Designing a minibinder for a ParB family partition protein

How can a small helical protein grip a surface where oily and aromatic side chains lie among lysines, arginines and a few acids? It must cover the nonpolar patches while accommodating the charges beside them. This is the problem posed by our target, a ParB/RepB/Spo0J family partition protein from Mesorhizobium. All structures and binding outcomes here are computer predictions, not measurements.

Target sequence: MLEASLIENIARLDPDEVSQWETFSRLIKQGRTVPDIAATFGITELAVKRILALGDLLPKLREAYRRDEIDAETARHLTMASKAQQQDWLALLADPEQYPPRGFQLKQWLFGGSRFPPRWRSFQSRITPV

Starting binder, 89 residues: SFLEFAKENKENATPEEFSDYVRQMPEDEFEQFMDVMRLLPKPDEKEDMSIEEMLEIVRKTYKEDYGLSDEDTEILVELFKHLFEQYNQ

Initially, the binder's helix 2 lies against target F111 and F116, while helix 3 meets target H77, M80 and W120 and forms salt bridges with target R50 and R76. Each step mutates the current lead, at first the starting design, and only improvements are carried forward.

1. What does S19R+L39S do for the binder? The pair is predicted to leave binding about the same. In helix 2, R19 hydrogen bonds to the backbone of target G113 and leans on target F116, both of which serine only grazed. S39 in helix 3 just reaches target K49. The binder repositions without net benefit.

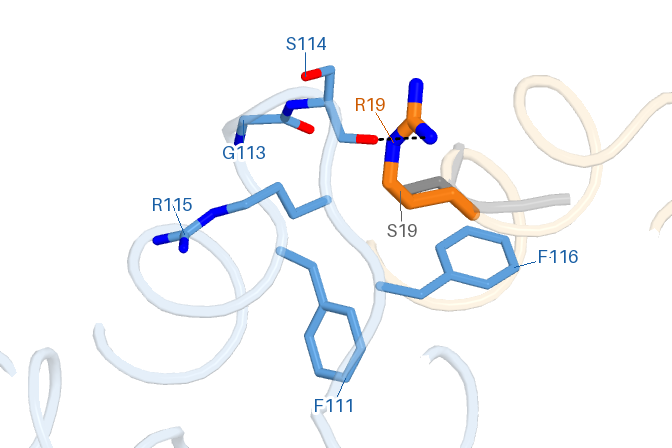
S19R beside target F111 and G113 to F116, with the old side chain gray, the new one orange and target residues blue. Throughout, dashed lines are the polar contacts of just the one model drawn; only those that persist from model to model count as bonds in the text.

2. How does L39K+F84H fare? It is predicted to weaken binding greatly, and the binder can no longer be placed reliably. L39 had no stable partner, but F84 in helix 5 rested against target W120. Making that contact more polar may hurt, as may adding lysine near a basic surface.

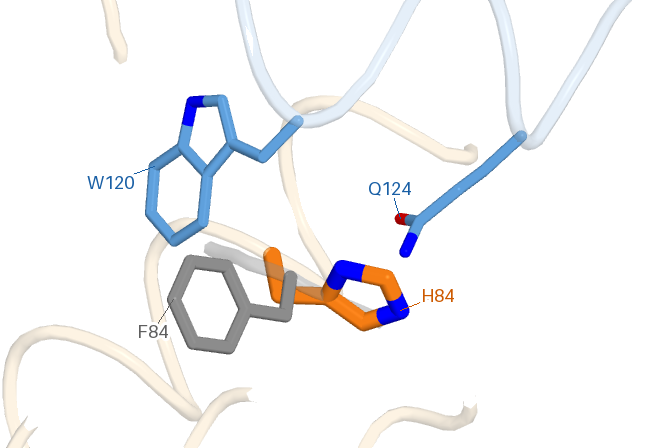
F84H with target W120 and Q124.

3. And L39S alone? It is predicted to be tolerated, without gain. Neither side chain holds a lasting target contact, which probably explains the indifference.

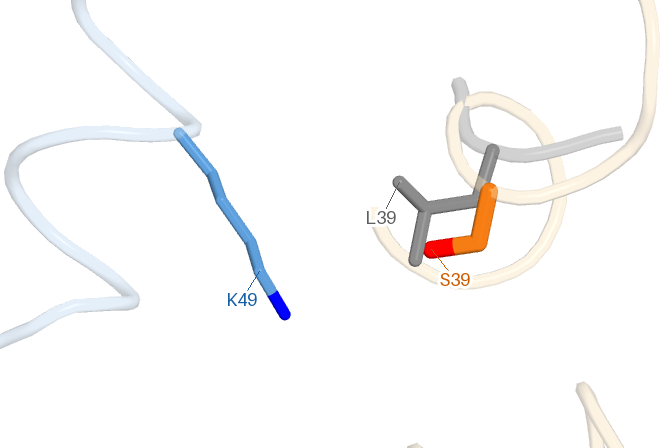
L39S with target K49.

4. Does E47Y+E53D change the picture? The prediction stays level. Binder loop position 47 only brushes target F123 as either glutamate or tyrosine, and position 53 in helix 4 has no steady partner.

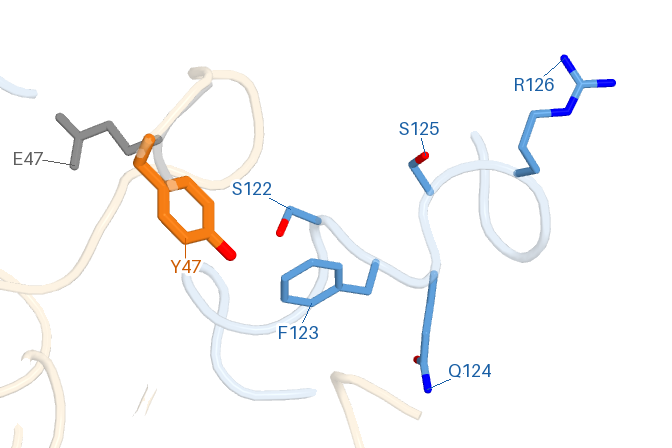
E47Y beside target S122 to R126.

5. What about P15L in helix 2? Predicted binding hardly moves. Proline skims target S114 and F116, and leucine skims only F116, so its extra nonpolar surface seems to go unused.

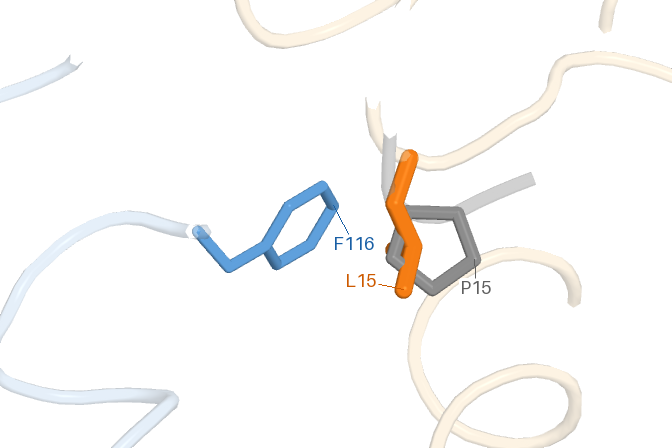
P15L with target F116.

6. What follows when D65N removes a charge from helix 4? The mutation is predicted to be tolerated. A salt bridge to target K49 disappears without replacement, suggesting that it contributed little.

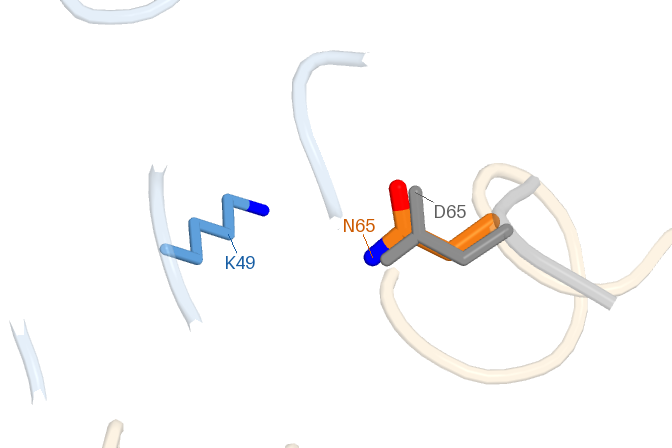
D65N with target K49.

7. Where does S19T+K42V land? It comes out about even in the prediction. Binder T19 only grazes target F116, and the binder settles differently. In the loop, valine gives up lysine's salt bridge to target D56 but also its proximity to positive target R119, effects that may cancel.

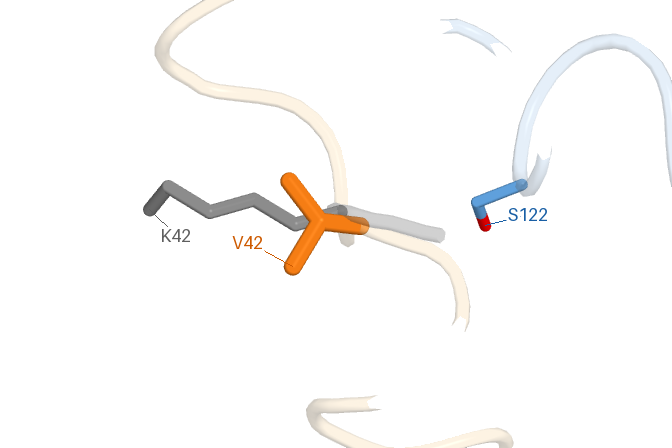
K42V near target S122, with the old binder overlaid on the new pose.

8. Does the loop respond to K46E+E47G? Binding is predicted to stay much the same. Binder position 46 remains without a stable partner, while 47 trades faint contact with target F123 and R126 for faint contact with R121 and S122.

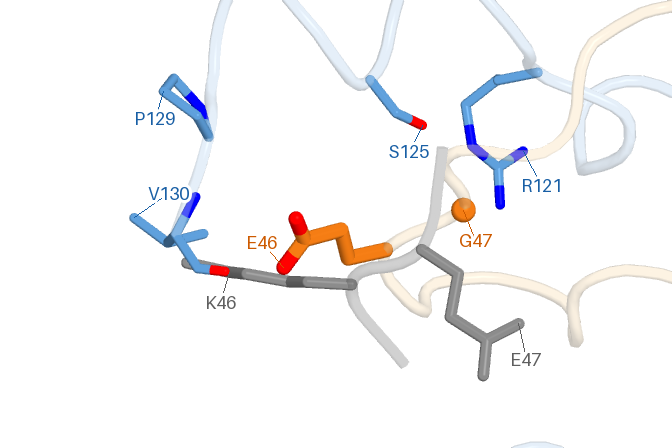
K46E+E47G with target R121, S125, P129 and V130, the old binder overlaid on the new pose.

9. What comes of introducing rings with R23H+M37F? The result is predicted to be neutral. Binder H23 stays against target Q108 and F111, and binder F37 against target M80 and P117. Both positions lose hydrogen bonds and 37 leaves target W120, so the remaining packing may suffice.

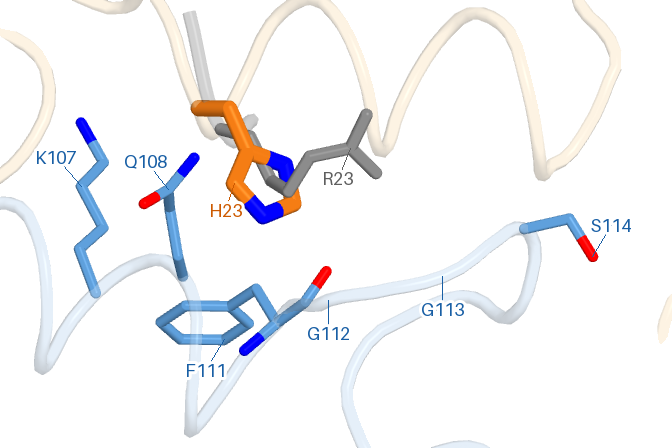
R23H with target K107, Q108 and F111 to S114.

10. How does S19R+R38V compare? It comes out far ahead in the prediction and becomes the current lead. The binder moves, and R19 lies along target F111, G112, G113 and F116, hydrogen bonding to the backbone of the last two. In helix 3, V38 keeps contact with target A53, loses arginine's hydrogen bonds to target T79 and R119, and removes a positive charge beside target R50. Since S19R brought no gain in step 1, relief of that repulsion is a plausible cause, though R38V is not tested alone.

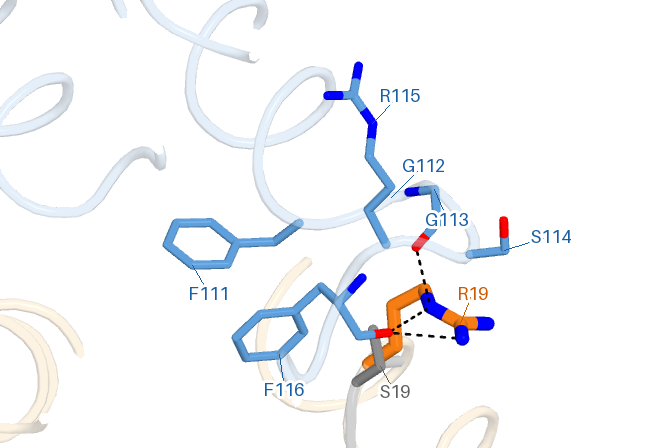
S19R alongside target F111 to F116.

11. Does P15L matter in this new setting? Again the prediction is essentially unchanged. Binder P15 only brushed target P117, and leucine finds no steady partner.

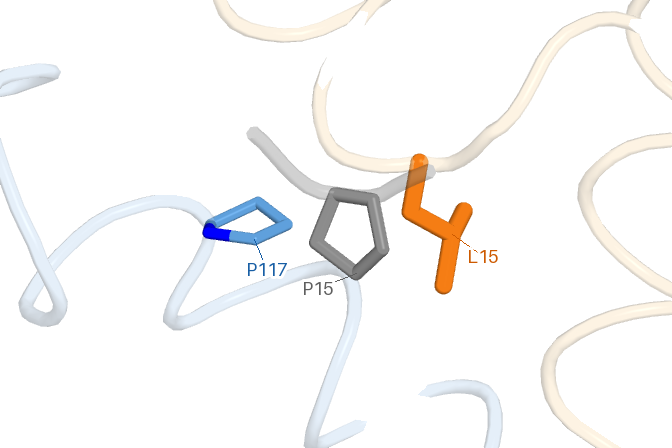
P15L with target P117.

12. What happens with E31R+Y66P? The pair is predicted to be very damaging. E31 in helix 3 formed salt bridges with target R50 and R76, whereas arginine sets a like charge beside R76. In helix 4, proline loses tyrosine's contact with target L46 and hydrogen bond to target R50, and may distort the helix. The binder shifts, and either mutation could be responsible.

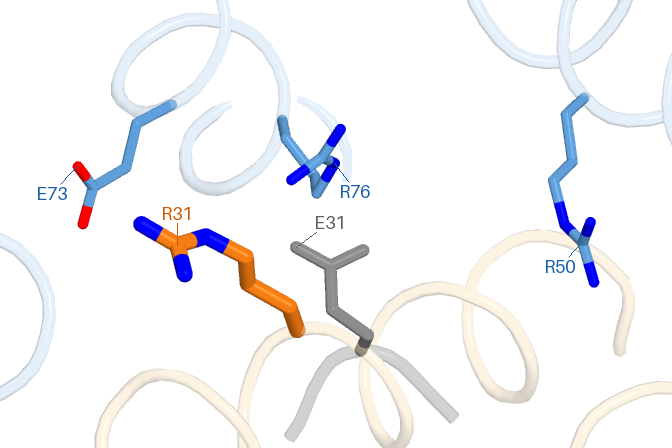
E31R with target R50, E73 and R76.

13. What is the effect of E27R+L39S? This design is predicted to bind more tightly and becomes the current lead. E27 in helix 3 had no stable partner, but in the adjusted pose R27 forms a salt bridge with target E73 and lies against target F104. Binder S39 now hydrogen bonds to target K49, which leucine only grazed. Step 3 hints that R27 matters more, but L39S was tested there on a different design.

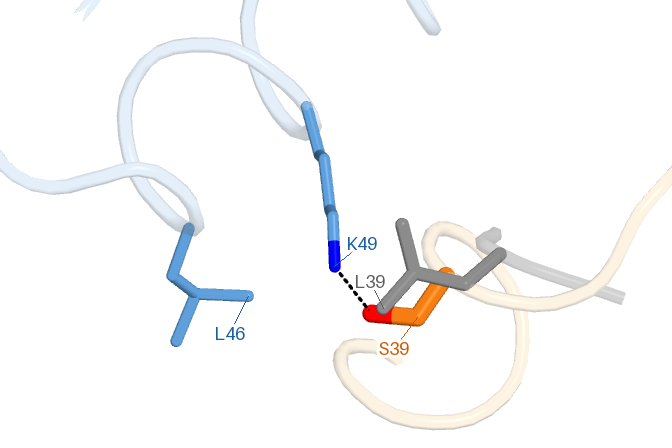
L39S with target L46 and K49, the old binder overlaid on the new pose.

14. How are the added acids of K60E+Y87D received? They come out far behind in the prediction. Reversing the charge of K60 in helix 4 breaks a salt bridge to target E45. In helix 5, aspartate gains hydrogen bonds to target S122 and F123 but replaces a ring that rested on target F123 and I127. The lost charge pair, or the cost of stripping water from aspartate, may outweigh those bonds.

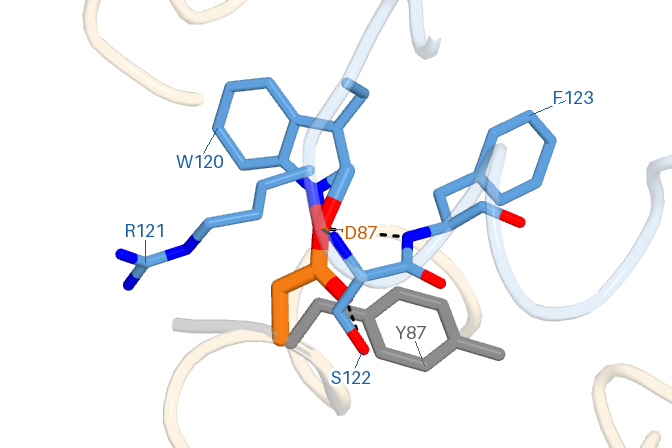
Y87D with target W120 to F123, the old binder overlaid on the new pose.

15. What if R19Q removes a charge from helix 2? It is predicted to be tolerated, and the current lead keeps arginine. By now binder R19 rests only on target F111, and glutamine meets target R115 and F116 instead, apparently a fair exchange.

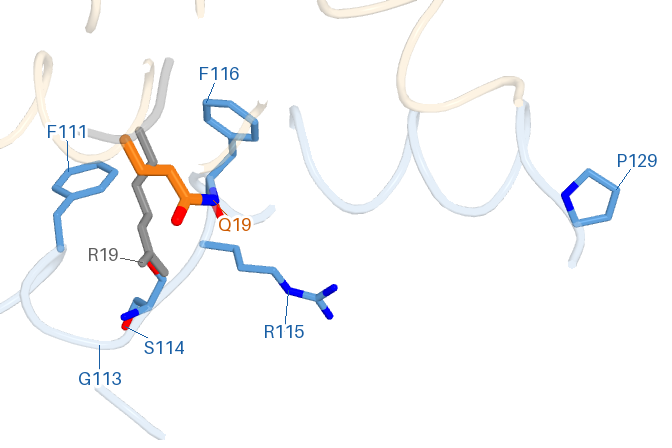
R19Q with target F111, G113 to F116 and P129.

16. Does K42R in the loop make a difference? Very little, by the prediction. Both side chains form a salt bridge with target D56, and an added backbone hydrogen bond with target R126 brings no evident benefit.

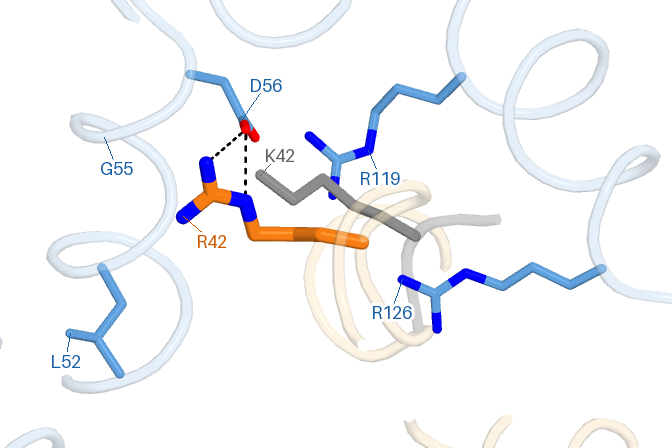
K42R with target L52, G55, D56, R119 and R126.

17. What does F33L do in helix 3? It is predicted to strengthen binding and joins the current lead. Both side chains lie against target W120, so that contact alone does not explain the gain. The smaller leucine may let its neighbors settle: binder F30 now reaches target W120 and binder F18 regains target F116, although binder M37 leaves target M80.

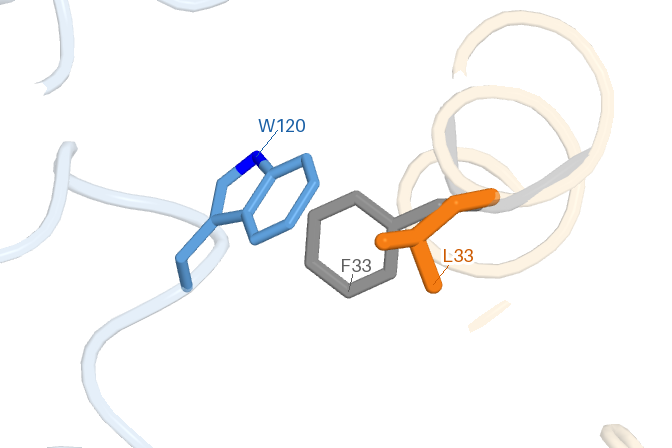
F33L with target W120.

18. How about S39E, next to target K49? The design is predicted to bind more weakly, so serine stays. Glutamate turns simple contact with K49 into a salt bridge, but the binder moves, its F18 leaving target F116 and F123 and its V22 leaving target W120. That lost packing may cost more than the charge pair returns.

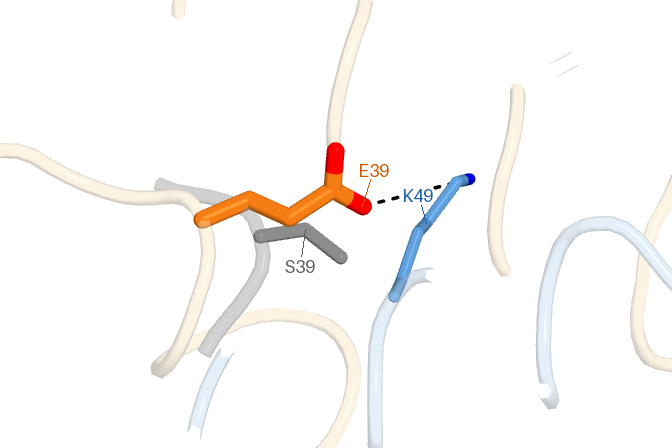
S39E with target K49, the old binder overlaid on the new pose.

19. Where does P15L+Y66H stand? It is about level in the prediction and is not kept. Binder position 15 exchanges target F123 for F116, while position 66 only skims target L46 and R50 with either ring.

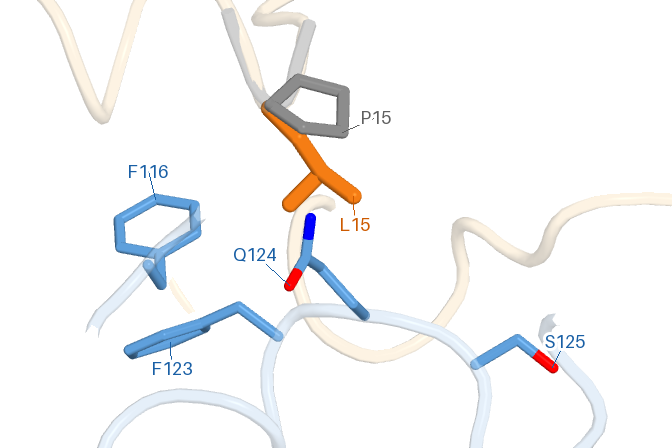
P15L with target F116 and F123 to S125.

The best design overall comes from step 17. It carries S19R+E27R+F33L+R38V+L39S and is predicted to bind far more tightly than the start, with a confidently modelled interface.

Final sequence: SFLEFAKENKENATPEEFRDYVRQMPRDEFEQLMDVMVSLPKPDEKEDMSIEEMLEIVRKTYKEDYGLSDEDTEILVELFKHLFEQYNQ

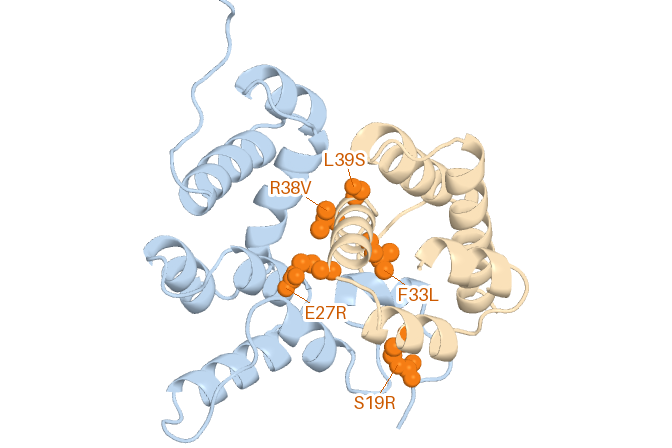
The final complex, with the target pale blue, the binder pale orange and side chains that differ from the start as orange spheres.

What does this target want from a binder? The predictions favor a nonpolar face on helix 3: F30 against target H77, F104, F111 and W120, M34 against target M80, L33 and M37 against target W120, and a small uncharged residue at 38 beside target A53. Binder F18 and V22 in helix 2 and F84 in helix 5 extend the cover over the target's aromatic residues, with binder Y87 alongside. Binder R19 and R23 hydrogen bond to the target backbone, though glutamine and histidine, respectively, are tolerated.

Around this center, the predictions favor charges matched to their local partners: positive at binder 27 and 60 for target E73 and E45, and negative at binder 31 and 35 for the patch formed by target R50 and R76. At binder 39, serine is preferred to glutamate, a reminder that a new salt bridge need not help. With less certainty, since these mutations came in pairs, the predictions argue against positive charge at binder 31, 38 or 39, an acid at 60, proline at 66, and more polar replacements for the rings at 84 and 87.